Scientist: The target is a bacterial PLD phosphodiesterase domain-containing protein, with this sequence: MKSNVAQLYQGGFTSHLFDEKSFYTSFLSDLEHCEREAIIESPFISQNRMKILLPFFRRLMKRQVAVYVVTKDPSILEEPLATFSRRVIREFEMLGIQVLATVNHHHRKLAILDRKILWEGSLNILSQTNSREIMRRIVGEQYAQEMFDFLKLKRFIK

The starting minibinder is: DDDSTFKVRVYAFKDGNGISIRIIVYDPSDGDTEVVYINTKNLDFESFVANLQYSSDDDDDDADDDDDDEFSISFTIEEDDLADFLYSLQ

Predicted structure:
């Protein structure tokens, strides 16, 4: 099998750009292949996007993959968004997803999968509808770990 | 590193699917606050509360107002110990 020859040519990591039209197909495939840990940071969470994503999260939890969601705490959101955010956080809790909610304002969009794949860019992963966005996918343990360390996630996640 | 501690408030409440836990983590060095939401499927709420009280320096016995489904406690924790504490709650 001659898979991933281009990745080997790129010196042990790969990097590719995606837009709002191509992101979710590749991202959801990465989620389905996640084996140990998924960390997703999105400042907002929308009902419509979660209808699509929740089945993937349920399958991850059934396979005992650790899932962490980093988002804005409902206490800093205005209504009715705050009430909706509390409902989704409750749903995550019932699935066994740990939510790390910040009271301080930050606006990062990223995912760290198995500490091997890093997604980063402009797209609100848990709330995207139809805006123009870019996302970069990096396959490389060094870069995934670098982001994990930069965000100081070891304070919350083993 | 004397400034590597967090102030933590743990809220725990019994629900139909286990114990819901909300951990408010305040970092006094920069004023940042994070809230961690965890649900554990273990339904032994009394043992869970007893373990939290055993390690606490707060006296909260009379502050419970006879509500057996809820509990809260505050303490400080070293930054390097927080992830292990959160893991132990699962």
């Amino acid at each position: 099998m001659k898979s991933n020859v281009a990745q080997l040519y790129q010196g042990g990591f790969t990097s590719h750009l995606f837009d709002e039209k191509s992101f979710y197909t590749s991202f959801l495939s990465d989620l389905e292949h996640c084996e140990r840990e998924a960390i997703i940071e999105s400042p907002f969470i929308s009902q419509n996007r979660m209808k699509i994503l929740l089945p993937f999260f349920r399958r991850l939890m059934k396979r005992q993959v650790a899932v962490y969601v980093v988002t804005k705490d409902p206490s800093i959101l205005e209504e009715p968004l705050a009430t909706f955010s509390r409902r989704v956080i409750r749903e995550f809790e019932m699935l066994g997803i740990q939510v790390l909610a910040t009271v301080n304002h930050h606006h990062r969009k990223l995912a760290i999968l198995d500490r091997k794949i890093l997604w980063e860019g402009s797209l609100n992963i848990l709330s995207q509808t139809n805006s123009r966005e870019i996302m970069r996918r990096i396959v490389g343990e060094q870069y995934a770990q670098e982001m994990f360390d930069f965000l100081k996630l070891k304070r919350f996640i083993k | 590193d004397d400034d590597s501690t967090f102030k933590v408030r743990v809220y725990a409440f019994k629900d139909g699917n286990g114990i819901s836990i909300r951990i408010i983590v305040y970092d006094p060095s920069d004023g940042d606050t994070e809230v961690v939401y965890i649900n554990t499927k273990n339904l032994d709420f009394e043992s869970f509360v007893a373990n939290l009280q055993y390690s606490s320096d707060d006296d909260d016995d009379d502050a419970d107002d006879d509500d057996d489904d809820e509990f809260s406690i505050s303490f400080t924790i070293e930054e390097d110990d927080l992830a292990d504490f959160l893991y132990s709650l699962q």

Colleague: All the structures and binding changes here are computational predictions, and none is confirmed by measurement.

Scientist: What happens when the binder's Tyr37, in its third strand, goes to Arg?

Colleague: Computed binding goes down sharply. Tyrosine hydrogen-bonds to the target's Asp73 and rests against Ile89, Glu93, Val99 and Ala101. Arginine keeps the backbone hydrogen bond to Val99 and forms salt bridges with Asp73 and Glu93, but loses the nonpolar side-chain contacts. The binder's Thr33 also loses its backbone bond to the target's Val103. Charge pairing seems a poor substitute for the ring.

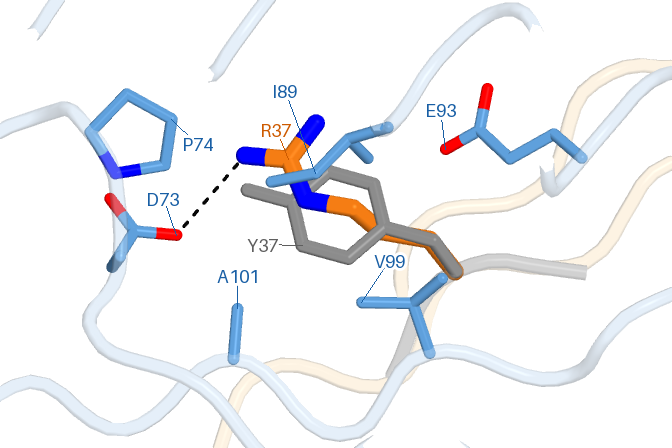
Tyr37 to Arg near the target's Asp73, Ile89, Glu93, Val99 and Ala101, with the old side chain gray, the new one orange and target residues blue. These views use one predicted model apiece and draw its polar contacts as dashes; a bond that most other predictions lack is treated as absent in the text.

Scientist: Back on the starting design, what about Phe6 to Gln with Val25 to Gln?

Colleague: This is expected to be a much weaker binder. Phe6, in the first strand, lies against the target's Arg155, whereas glutamine finds no lasting contact. Position 25, in the second strand, only grazes the target's Phe156 either way. Two polar replacements may also unsettle the binder's sheet, but their effects can't be separated.

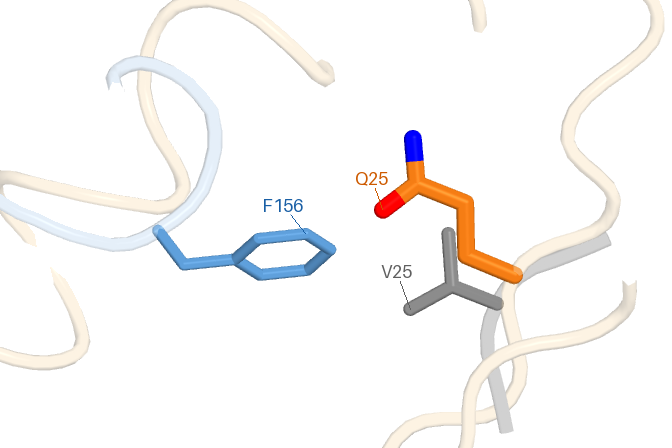
Val25 to Gln beside the target's Phe156.

Scientist: And Gly31 to Asn with Tyr87 to Trp?

Colleague: Predicted binding is essentially unchanged. Position 31 stays at the fringe of the target's Asn104. In the binder's second helix, tryptophan leans on the target's Lys158 as tyrosine does, so the larger ring appears to add little.

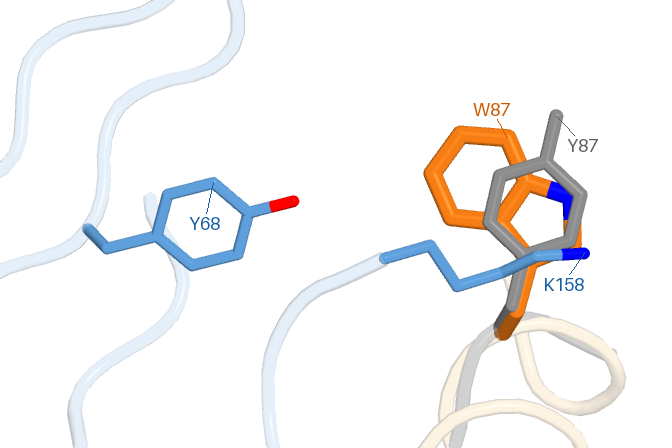
Tyr87 to Trp with the target's Tyr68 and Lys158.

Scientist: How does Tyr37 to Leu fare?

Colleague: It underperforms badly in silico. Leucine still touches the target's Glu93 and Val99, but gives up Ile89, Ala101 and the hydrogen bond to Asp73. The binder's Thr33 again loses its backbone bond. Taken with arginine, this suggests the site needs tyrosine's combination of a broad ring and a polar tip.

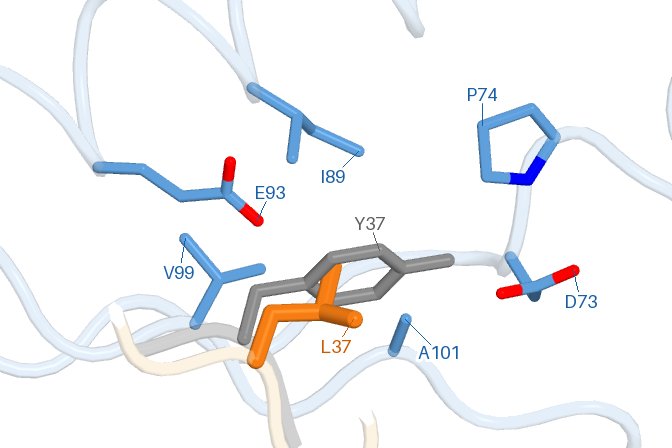
Tyr37 to Leu among the target's Asp73, Ile89, Glu93, Val99 and Ala101.

Scientist: What does Asn17 to Lys do, in a binder loop?

Colleague: It is predicted to be harmless, with no real gain. Asparagine only brushes the target's Met94, while the longer lysine settles against it. That added contact seems to count for little.

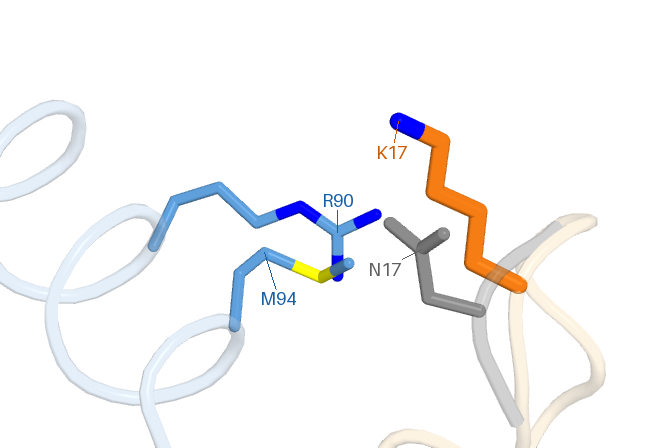
Asn17 to Lys near the target's Arg90 and Met94.

Scientist: And Gln90 to Arg, at the binder's C-terminus?

Colleague: Computed binding stays about level. A hydrogen bond to the target's Gln98 is traded for one to Tyr68, plausibly an even exchange.

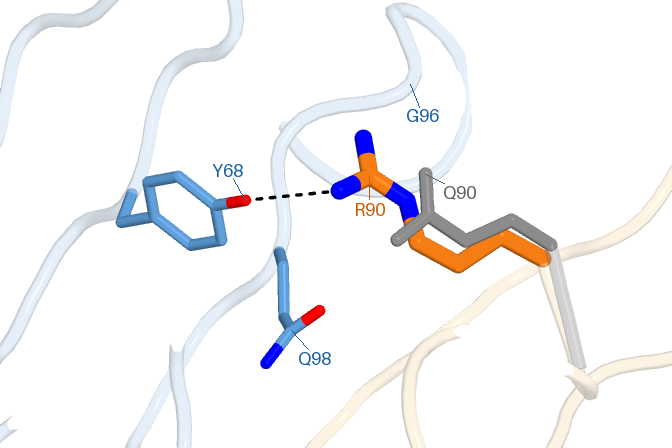
Gln90 to Arg near the target's Tyr68, Gly96 and Gln98.

Scientist: What about Asp30 to Thr?

Colleague: Predicted binding hardly moves. Neither residue at this loop position keeps in touch with the target. The binder's Glu34 picks up a hydrogen bond to the target's Thr102, without evident benefit.

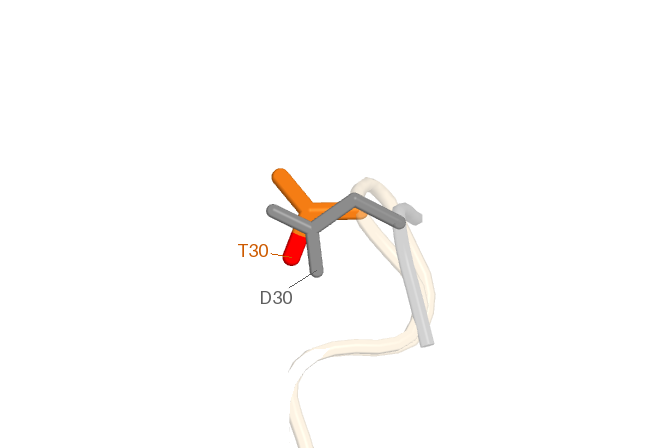
Asp30 to Thr, with no target residue close enough to be drawn.

Scientist: Suppose we combine Asp27 to Phe and Leu86 to Phe?

Colleague: The pair is predicted to be harmful. Asp27, in the second strand, gives up its salt bridge with the target's Arg155, and the new ring sits against Arg155 and Phe156. Position 86, in the second helix, still meets Phe156, but the binder's Leu82 shifts from Phe156 to Arg155. Crowding or the lost charge pair could be responsible, and neither mutation is tested alone.

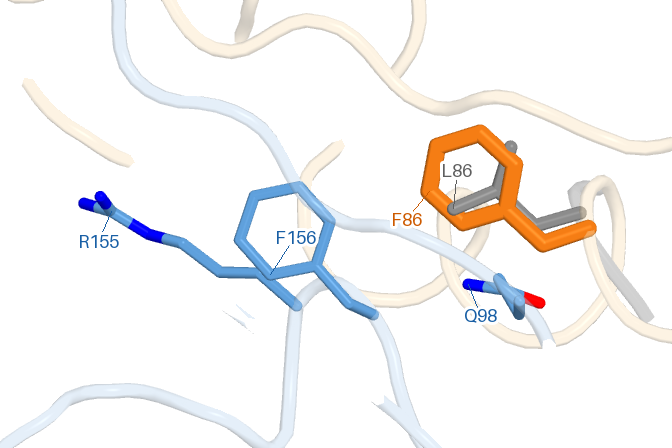
Leu86 to Phe by the target's Gln98, Arg155 and Phe156.

Scientist: What about Asn39 to Arg, in the third strand?

Colleague: Computed binding goes up, making this the best design so far. Asparagine touches the target's Glu93, and arginine extends to Met94 as well. The binder's Ala83 gains contact with the target's Ile157, while its Lys41 loses a hydrogen bond to the Met94 backbone. The longer side chain may help by covering more of the target's helix, despite bringing a positive charge close to the target's Arg90.

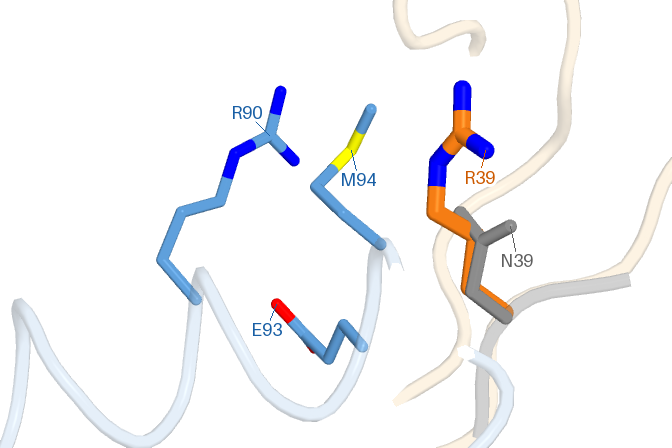
Asn39 to Arg alongside the target's Arg90, Glu93 and Met94.

Scientist: Keeping Arg39, what do Leu86 to Ile and Tyr87 to Lys do?

Colleague: Together they leave predicted binding about the same. Isoleucine maintains the contact with the target's Phe156, and lysine lies along the target's Lys158 in place of tyrosine. A ring seems dispensable at 87. Neither mutation is kept.

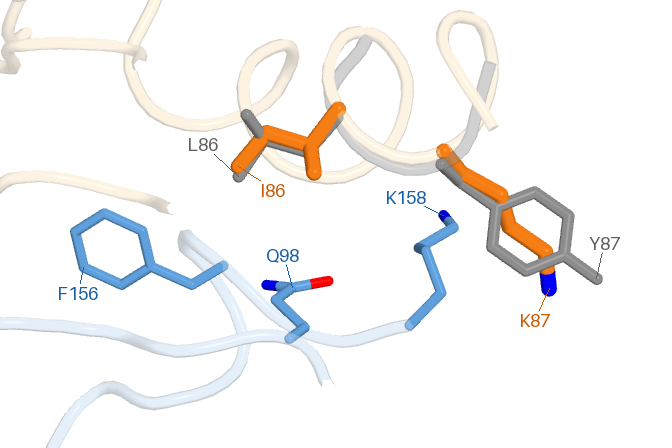
Leu86 to Ile and Tyr87 to Lys near the target's Gln98, Phe156 and Lys158.

Scientist: And Asp32 to Glu with Glu79 to Ala?

Colleague: This performs on a par with the best design so far in silico. Position 32 touches the target's Asn104 with either acid. Shortening 79, in the second helix, removes most of its contact with the target's Arg155, which suggests that contact is not essential.

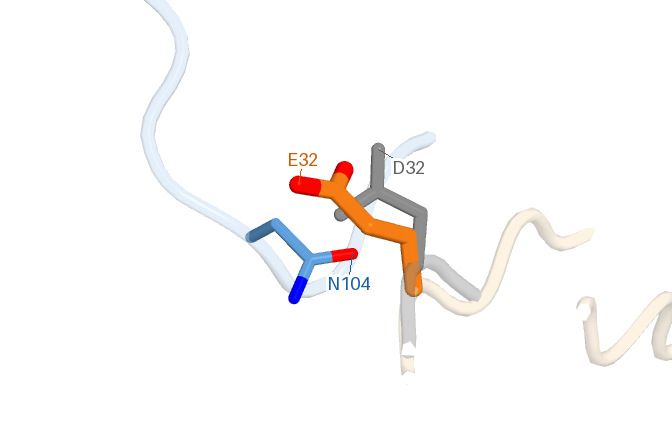
Asp32 to Glu next to the target's Asn104.

Scientist: How about Asp32 to Gln with Thr33 to Lys?

Colleague: Computed binding holds roughly steady. Glutamine still meets the target's Asn104. Lysine, like threonine, touches the target's Val103 and hydrogen-bonds through its backbone to Val103 and Asn104. Such bonds don't call for a particular side chain, which probably explains the tolerance.

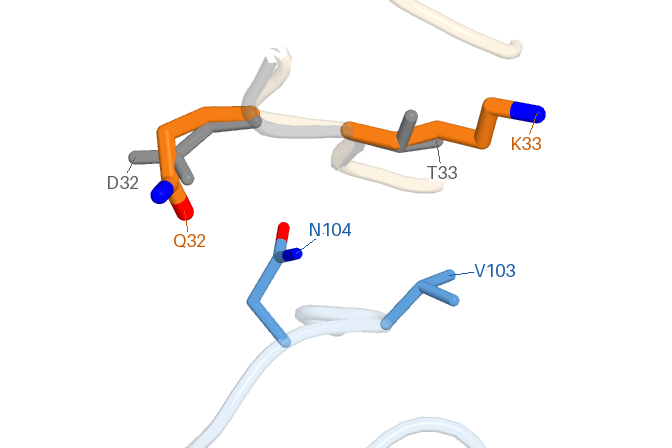
Asp32 to Gln and Thr33 to Lys with the target's Val103 and Asn104.

Scientist: What comes of Glu34 to Leu with Ile38 to Gln, both in the third strand?

Colleague: The combination is predicted to be neutral. Glutamate touches the target's Thr102 and Phe156, and leucine adds Leu100 and Ala101. Gln38 keeps isoleucine's contact with the target's Gln98 and adds a hydrogen bond to it. However, the binder's Val36 loses touch with Phe156, so gains and losses may cancel.

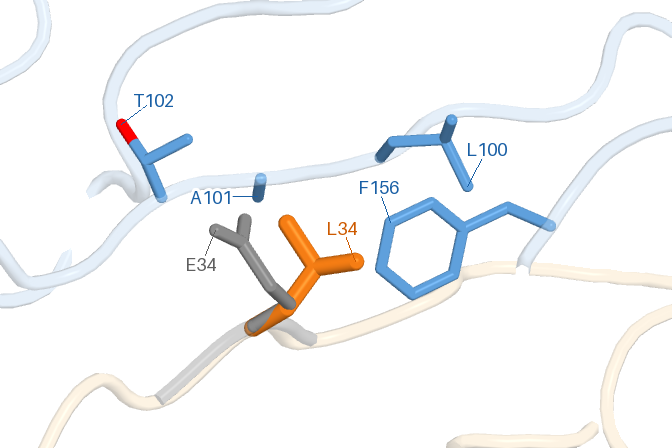
Glu34 to Leu facing the target's Leu100, Ala101, Thr102 and Phe156.

Scientist: And Glu34 to Ile with Val35 to Ile?

Colleague: Predicted binding is improved, so this becomes the best design so far. Ile34 leaves the target's Thr102 and nestles against Leu100 and Phe156. Ile35 retains the backbone bond to Ala101, while its side-chain contact moves from Asp73 to Val103. The binder's Val25 now rests on Phe156 too. Isoleucine favors strands and suits these nonpolar partners, a plausible explanation, though the credit belongs to the pair.

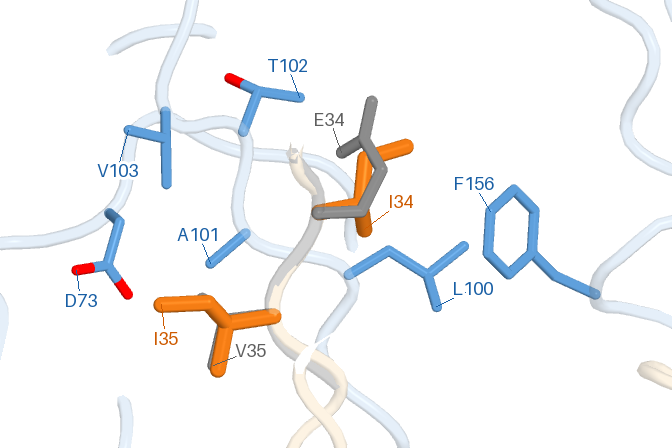
Glu34 to Ile and Val35 to Ile with the target's Asp73, Leu100, Ala101, Thr102, Val103 and Phe156.

Scientist: On that design, what about Gly31 to Leu with Glu79 to Arg?

Colleague: Predicted binding is effectively unchanged. Position 31 goes from skimming the target's Asn104 to forming a backbone hydrogen bond with it, and the binder's Asp30 gains a salt bridge with the target's Lys152. Arg79 mostly loses glutamate's contact with the target's Arg155. These peripheral changes seem to net nothing.

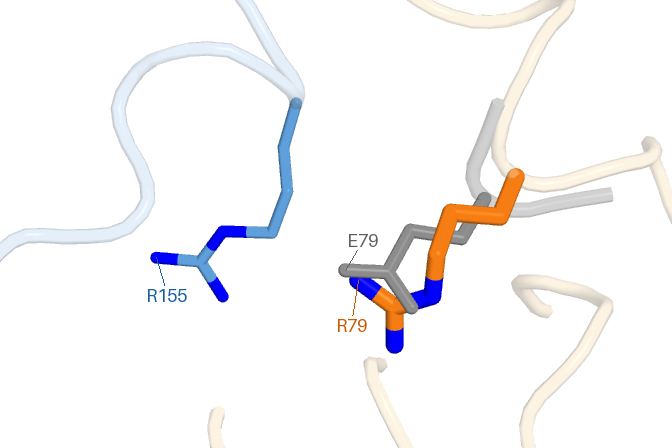
Glu79 to Arg near the target's Arg155.

Scientist: Which design comes out best overall?

Colleague: The one carrying Asn39 to Arg, Glu34 to Ile and Val35 to Ile. It is expected to be a stronger binder than the start, and its interface is predicted with confidence. Its sequence is: DDDSTFKVRVYAFKDGNGISIRIIVYDPSDGDTIIVYIRTKNLDFESFVANLQYSSDDDDDDADDDDDDEFSISFTIEEDDLADFLYSLQ

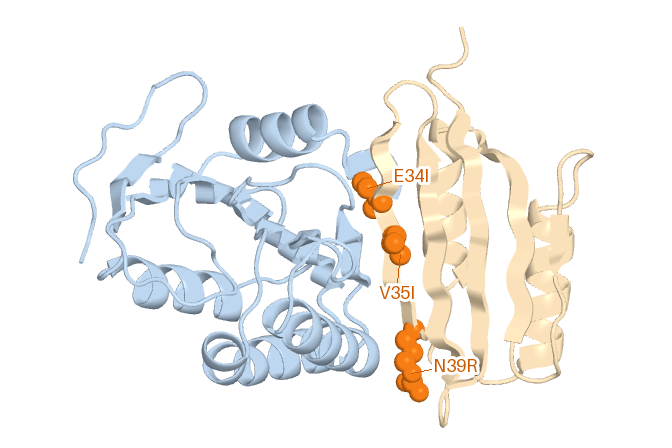
The whole final complex, with the target pale blue, the binder pale orange and the side chains that differ from the start as orange spheres.

Scientist: So what does this target want from a binder?

Colleague: The predictions favor a strand whose backbone pairs with the target's Val99, Ala101 and Val103, through binder positions 37, 35 and 33. They favor tyrosine at 37, spanning a nonpolar patch and reaching the target's Asp73, along with isoleucines together at 34 and 35 and a long arginine at 39. The target's Phe156 is best surrounded by aliphatic side chains, here the binder's Val25, Ile34, Val36, Leu82 and Leu86, with Phe6 against the neighboring target Arg155.

Binder positions 17, 30 to 33, 79, 87 and 90 tolerate the substitutions tried, without predicted gain. The predictions argue against arginine or leucine at 37, paired glutamines at 6 and 25, and paired phenylalanines at 27 and 86.